Substitutions in a minibinder against an HTH merR-type domain-containing protein

The target is an HTH merR-type domain-containing protein, modelled with this sequence: MSHYLISDIAKKTDLSTDTIRFYEKRGLIQPNFRASNQYRYYGEEALKRLIFIKRCRALGMSIKEIEYLIQLEQNPEQDCCEVNQMIDQHLIDISNKIKELQLFKKQLMALRESCNTPTTIDHCQILKALESIENS

The starting binder has this sequence: SELDRLIYRLLREGDLDEVLRLVAENVDRIEDTFLLEDIVEEFEGRAEEFVDMLIEKIRAGNMSLNVRDLIRFVAKNPDYPPELKRRLARAASS

The predicted pose of the binder on its target:
């Protein structure tokens, strides 16, 4: 049986203690108990929950969506239609982000192509273009 | 980063006035993209103030990646009023 202080579980999950306490305030995790010395102790279930939360966040899920997924685990006989719809929406969202980043990439490529020869900082056309932008 | 940790602590404590001030002054120094979305969710009850702050950033010419992420997070959040979302979209497209 493993019992972790918040500093221990933060190191194991590579999360700050402030982030973990925020998740606790939001009800995503709970300590197993509070000892008489006022310290919160977290068990293996809290560790597994934090790893699950990190994985969901890495896929772009909001805290509200993670709360919903956690509630669904308590109803294992329910079909996964709403989970599939949530993933479909995130596929749309990430596709839109990719388009936005591709636009920025094109803008940077155009700036880079404005300077085709080796030069010094004094003659850098990229820097001159960036420095002269006042009403773009 | 230390700014990211400070903001999470302030969100946990419910000090949304200070969070709004820090975001208005330091949005481009926020490094954690998850934090940007968490901020937007925490301001659902003060949506007009948050949207007004974003519109001010847009009108001041700040369309950094972090500002664009915040605009997107507001637009996709169903708990933000549609009229505020339309105001934000108009400011971002002009």
């Amino acid at each position: 049986m493993s019992h972790y202080l918040i500093s221990d579980i933060a190191k194991k999950t590579d999360l700050s203690t402030d982030t973990i306490r925020f998740y606790e305030k939001r009800g995503l995790i709970q300590p197993n108990f509070r000892a008489s010395n006022q310290y919160r102790y977290y068990g293996e279930e809290a560790l597994k929950r934090l790893i699950f939360i990190k994985r969901c966040r890495a896929l772009g899920m909001s805290i509200k969506e993670i709360e919903y997924l956690i509630q669904l685990e308590q109803n294992p006989e329910q079909d996964c239609c709403e989970v599939n719809q949530m993933i479909d929406q995130h596929l749309i969202d990430i596709s839109n982000k990719i388009k936005e980043l591709q636009l920025f990439k094109k803008q940077l490529m155009a700036l880079r192509e404005s300077c085709n020869t080796p030069t010094t900082i004094d003659h850098c056309q990229i820097l001159k273009a960036l420095e002269s932008i006042e009403n773009s | 980063s230390e700014l990211d940790r400070l903001i999470y602590r302030l969100l946990r404590e419910g000090d949304l006035d200070e969070v709004l001030r820090l975001v208005a002054e330091n949005v481009d120094r926020i490094e954690d993209t998850f934090l940007l979305e968490d901020i937007v969710e925490e301001f659902e009850g003060r949506a007009e103030e948050f949207v007004d702050m974003l519109i001010e950033k847009i009108r001041a010419g700040n369309m950094s990646l972090n500002v664009r992420d915040l605009i997107r997070f507001v637009a996709k959040n169903p708990d933000y009023p549609p009229e505020l979302k339309r105001r934000l979209a108009r400011a971002a497209s002009s």

All structures here are predictions, and the effect of each change on binding is computed rather than measured.

The first step, R9K/R12Q, leaves the binder about level by the score. Binder Arg9 forms a salt bridge with target Asp18, which Lys9 only grazes. Gln12 lies against target Arg21, Phe22 and Lys25 as the arginine does, but without the backbone hydrogen bond to Lys25. The starting design remains the baseline.

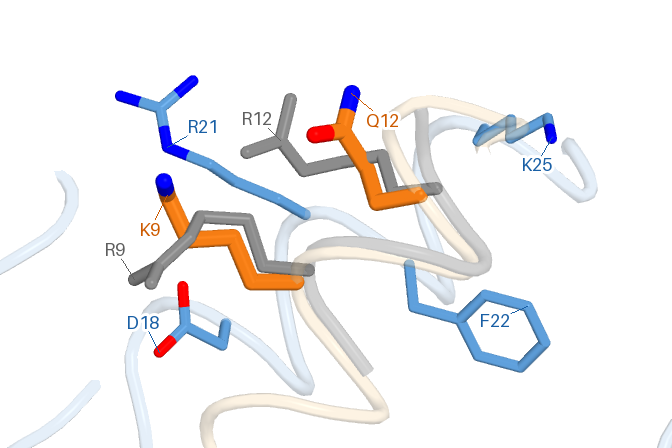
R9K/R12Q near target Asp18, Arg21, Phe22 and Lys25, with old side chains in gray, new ones in orange and target residues in blue. Throughout, dashed lines are the polar contacts of just the one model drawn; the text counts only contacts that most of the models share.

With D38Q/K76N, the design is far less likely to bind, by the model. In the baseline, binder Asp38 touches target Phe22 and pairs with Arg57, while binder Lys76 pairs with target Asp93. The variant cannot be placed reliably on the target. Losing either salt bridge could be responsible, and neither substitution is kept.

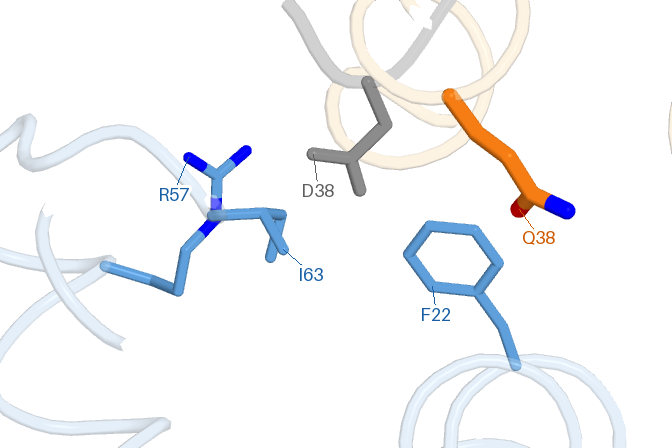
D38Q beside target Phe22, Arg57 and Ile63.

R12A alone is far superior by the score and becomes the baseline. Ala12, in the binder's first helix, still meets target Arg21 and Phe22 but gives up the contacts with Lys25. The likely benefit is the removal of a positive charge from between two basic target residues. Glutamine also removes that charge, though the accompanying R9K may have masked any gain.

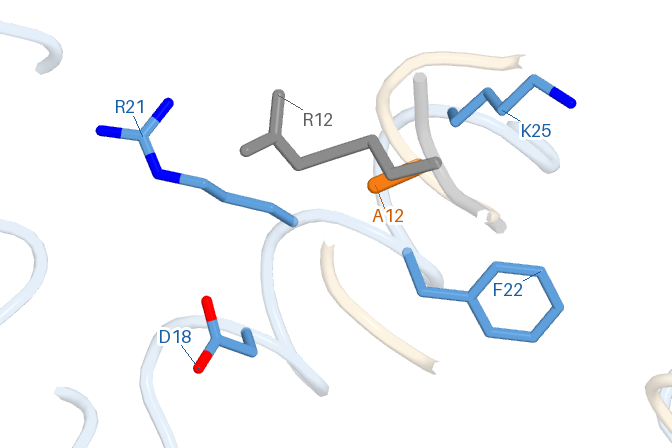
R12A among target Asp18, Arg21, Phe22 and Lys25.

E41Q/D69H weakens the modelled interaction and is dropped. Binder Glu41, in helix 3, makes a salt bridge to target Arg26, hydrogen-bonds to Ser62 and rests against Lys64; Gln41 retains only the Lys64 contact. In helix 5, His69 has no lasting partner, whereas Asp69 pairs with target Lys97. Both substitutions take an acid away from a basic neighbour, a plausible cause of the decline.

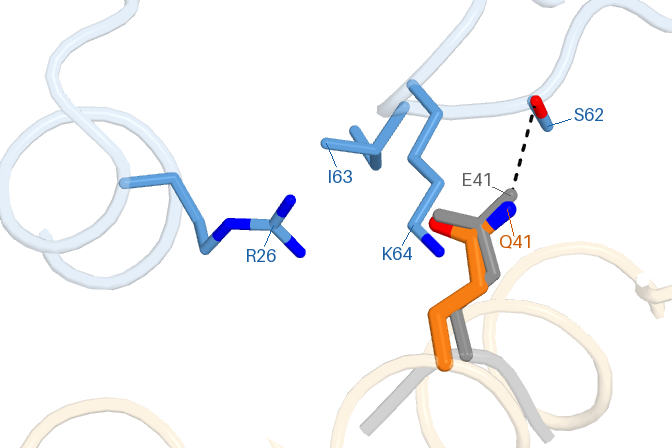
E41Q with target Arg26, Ser62, Ile63 and Lys64.

After E37Q/I39V the modelled interface improves, and both substitutions are carried forward. Binder Glu37 simply leans on target Ser62, while Gln37 adds hydrogen bonds to target Arg57 and the backbone of Gly60. An amide can donate hydrogen bonds as well as accept them, which may suit this loop. Position 39, also in helix 3, has no persistent target contact either way, but an indirect contribution from valine cannot be excluded.

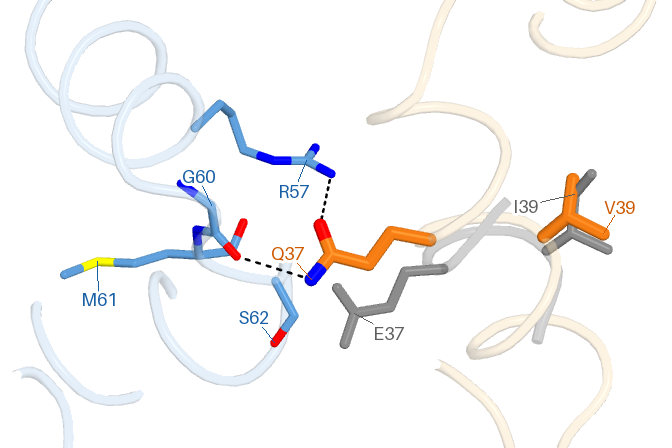
E37Q/I39V with target Arg57, Gly60, Met61 and Ser62.

The step to E41Y/E44K gives a design far inferior by the score, so the baseline stands. Binder Tyr41 touches target Ile63 and Lys64, but offers Arg26 only a hydrogen bond in place of a salt bridge, and loses the hydrogen bonds to Ser62 and the Lys64 backbone. In the following binder loop, Lys44 exchanges a salt bridge with target Lys64 for a position near the like-charged Arg26. This basic patch appears to favor acids.

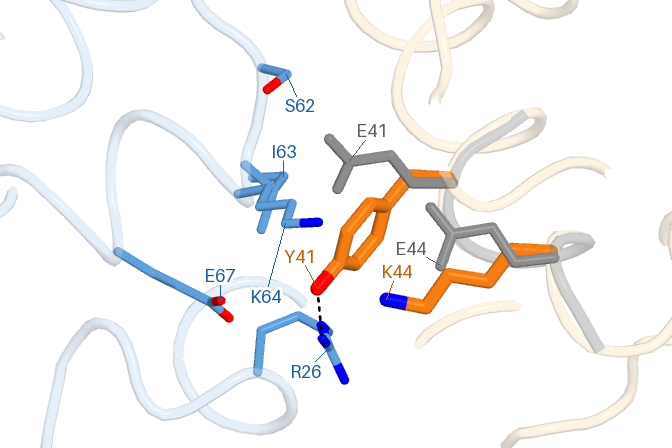
E41Y/E44K near target Arg26, Ser62, Ile63 and Lys64.

F34N/G45K makes the design more likely to bind, by the model, and both substitutions enter the baseline. In helix 3, Asn34 preserves the phenylalanine's packing and backbone hydrogen bond with target Arg57, and adds a hydrogen bond to that residue's own backbone. Binder Gln37 meanwhile loses its bond to Arg57, and loop position 45 has no settled target contact before or after. The new bond from Asn34 is an attractive explanation, but the substitutions are not tested separately.

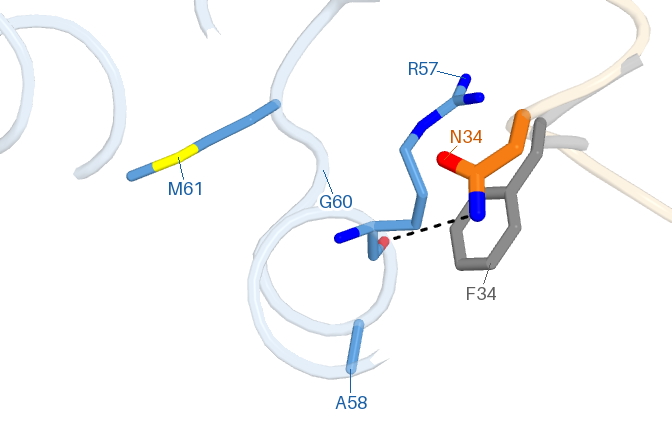
F34N next to target Arg57, Ala58, Gly60 and Met61.

Under Y8M/K76N the modelled interface deteriorates sharply, and the pair is discarded. The binder loses the Tyr8 ring, which covers target Asp18, Thr19 and Phe22, along with the Lys76 charge that pairs with target Asp93. No dependable bound arrangement emerges. K76N has now appeared in two such variants, which casts suspicion on it without isolating its effect.

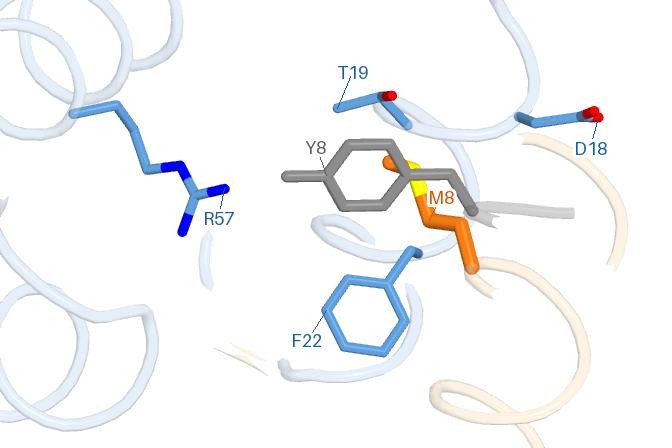
Y8M facing target Asp18, Thr19, Phe22 and Arg57.

V39I/L84A makes little difference by the score, and the baseline is unchanged. Neither binder position 39 nor position 84, in helix 6, engages the target consistently. Since isoleucine returns at no apparent cost, the earlier gain from E37Q/I39V more probably comes from Gln37, although L84A clouds the comparison.

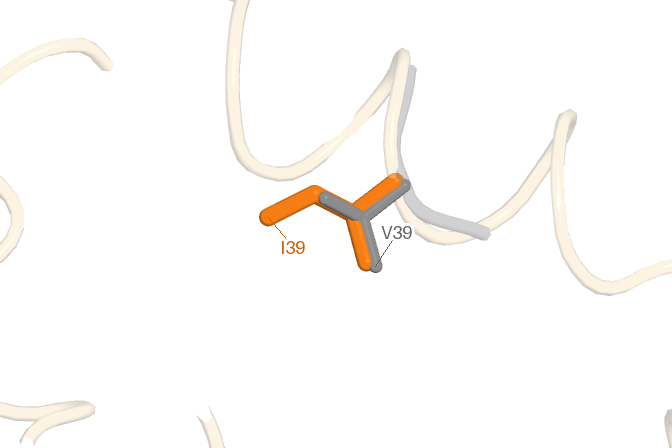
V39I in the binder, with no target residue near enough to be shown.

With D69Q, the modelled interaction is about as strong as before, and the baseline retains Asp69. That aspartate pairs with target Lys97 but also sits near the acidic Glu100, whereas Gln69 merely brushes Lys97. Binder Arg68 also loses contact with target Phe104. Removing an attraction and a repulsion together may roughly balance out.

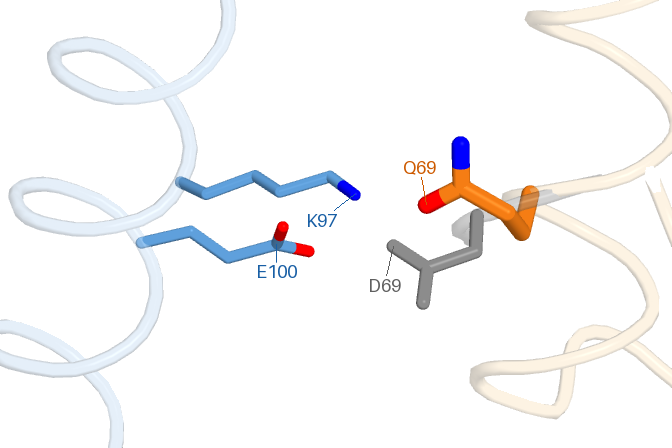
D69Q opposite target Lys97 and Glu100.

R72S/K76R is about as likely to bind as the baseline, by the model, and is not adopted. Binder Arg72 also has mixed surroundings, pairing with target Glu100 while lying close to Lys97; Ser72 holds on to neither. Binder Arg76 maintains the salt bridge to target Asp93 and packs against it, suggesting that either basic side chain can serve there.

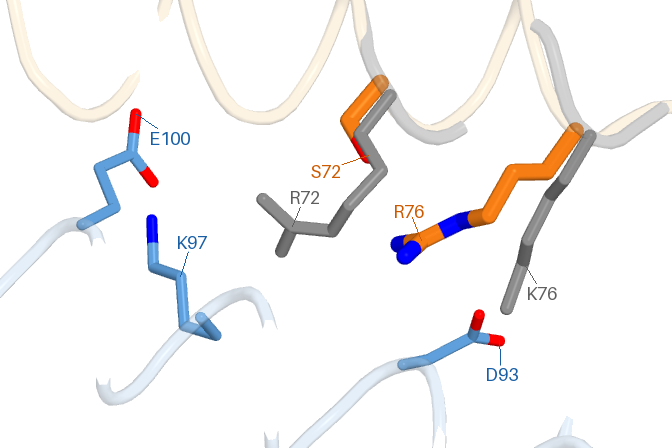
R72S/K76R across from target Asp93, Lys97 and Glu100.

For A12E/R72W, the result is again level by the score, and the baseline stays. Binder Glu12 keeps the contacts with target Arg21 and Phe22 and recovers those with Lys25. Binder Trp72 trades charged interactions for packing against target Asp93 and Lys97. Elsewhere, binder Glu41 gains a hydrogen bond to the target backbone and Asn34 loses one. The tolerance of glutamate suggests that the trouble with Arg12 is more its charge than its length.

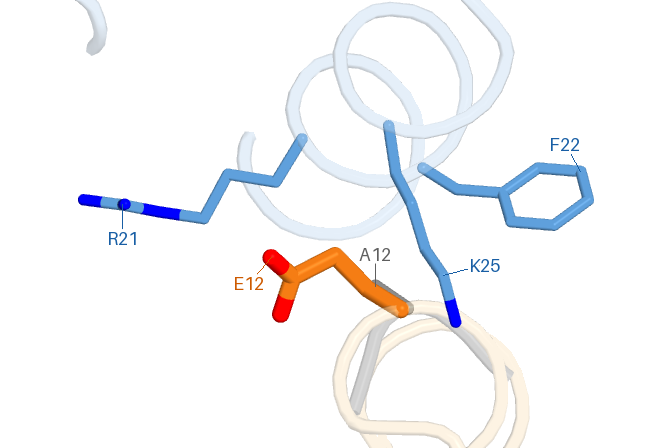
A12E alongside target Arg21, Phe22 and Lys25.

Y8E on its own makes the modelled interaction weaker and is set aside. Binder Glu8 hydrogen-bonds to target Thr19 but does not reproduce the tyrosine's packing across Asp18, Thr19 and Phe22. Binder Arg5 also leaves target Ser16, and binder Asp38 leaves target Ile63. A broad aromatic ring probably fits here better than an acid close to Asp18.

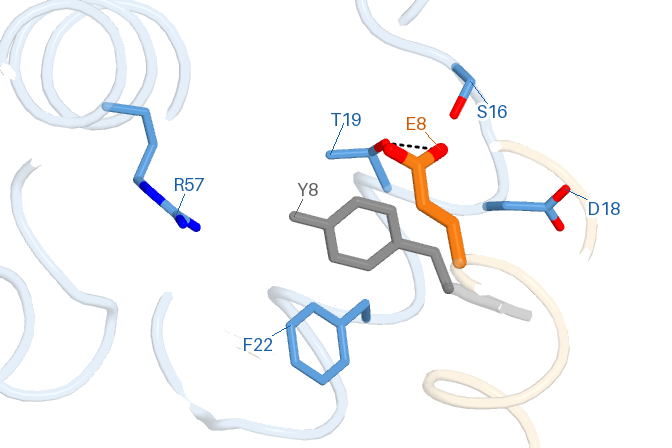
Y8E near target Ser16, Asp18, Thr19 and Phe22.

N34D leaves the design much less likely to bind, by the model, so Asn34 stays. The variant has no reliable placement from which to read contacts. Aspartate is nearly the same shape as asparagine but lacks its side-chain hydrogen-bond donor, so it may be unable to maintain the bond to the backbone of target Arg57. Because phenylalanine is tolerated without that bond, the large penalty more likely reflects a negative charge pressed against backbone carbonyls.

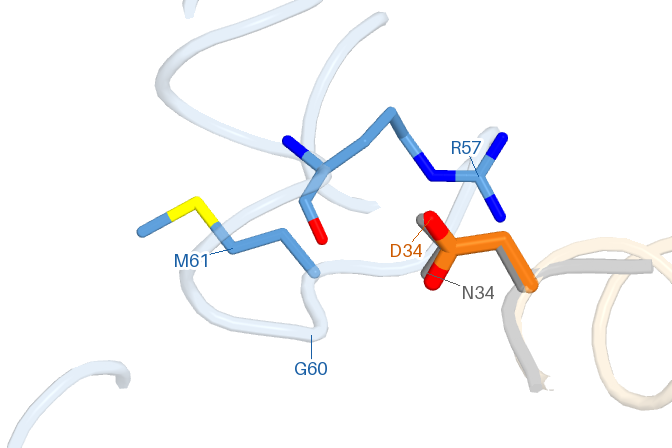
N34D laid onto the earlier design's pose, with target Arg57, Gly60 and Met61.

R9N/E41W is inferior by the score and is not kept. Binder Asn9 still touches target Asp18 but cannot form the salt bridge. Binder Trp41 lies against target Arg26 and Lys64, without the glutamate's salt bridge to Arg26 or hydrogen bond to Ser62. Packing seems a poor replacement for these polar interactions, though the cost cannot be divided between the two sites.

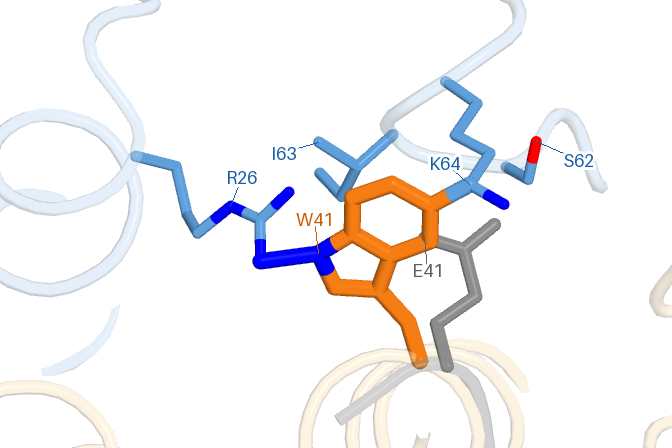
E41W beside target Arg26, Ser62, Ile63 and Lys64.

With D38R/L65F the modelled interaction gets far weaker, and the baseline holds. Binder Asp38 normally sits against target Phe22 and Ile63 while pairing with Arg57, and binder Leu65 rests on target Leu101 and Phe104. The model finds no convincing docking for the variant. An arginine facing Arg57 would be expected to repel it, but the bulkier Phe65 could also interfere.

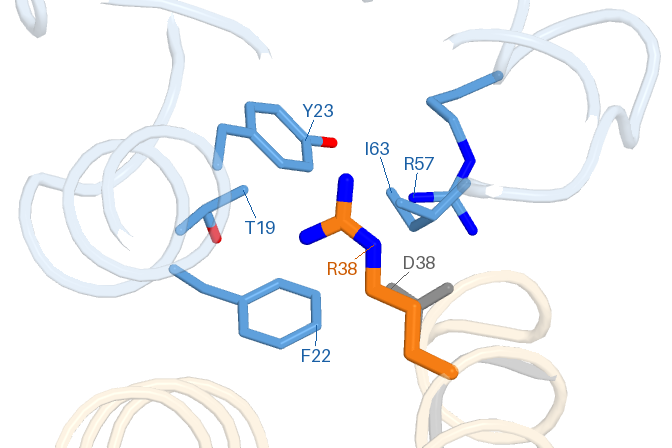
D38R superimposed on the earlier design's pose, with target Phe22, Tyr23, Arg57 and Ile63.

The best design in the series carries R12A/F34N/E37Q/I39V/G45K and is far superior to the start by the score, with a confidently predicted interface. Its sequence is: SELDRLIYRLLAEGDLDEVLRLVAENVDRIEDTNLLQDVVEEFEKRAEEFVDMLIEKIRAGNMSLNVRDLIRFVAKNPDYPPELKRRLARAASS

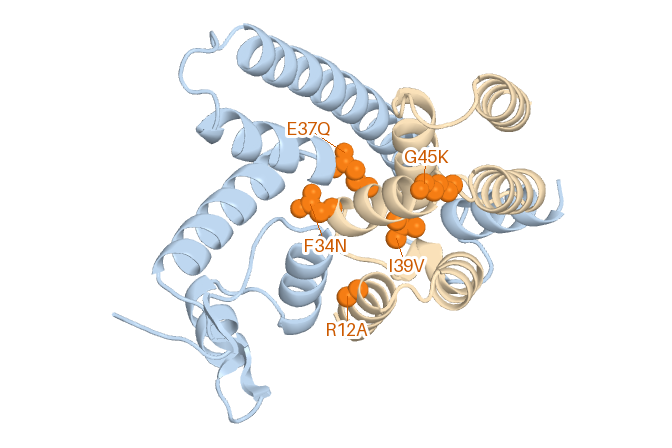
The whole final complex, with the target in pale blue, the binder in pale orange and side chains that differ from the start as orange spheres.

For this target, the predictions favor an interface carried by binder helices 1, 3 and 5. On helix 1, they favor the aromatic Tyr8 over an acid against target Asp18, Thr19 and Phe22. Position 12, beside target Arg21 and Lys25, does well as alanine and appears to tolerate glutamate; replacing its arginine with alanine gives the clearest single gain.

Along helix 3 and the next loop, the predictions favor acids facing the target's basic residues: binder Asp38 toward Arg57, Glu41 and the unvaried Glu42 toward Arg26, and Glu44 toward Lys64. Every variant replacing Asp38 or Glu41 fares worse, though each carries a second substitution. Near the target backbone at Arg57 and Gly60, the preferred designs instead have neutral amides, Asn34 and Gln37, and aspartate at position 34 is strongly disfavored.

On helix 5, the predictions are permissive at binder positions 69 and 72 and appear to favor lysine or arginine at 76, opposite target Asp93. Overall, they argue against removing the acids at 38 and 41, adding positive charge beside the target's basic residues, or substituting bulk for a well-placed salt bridge.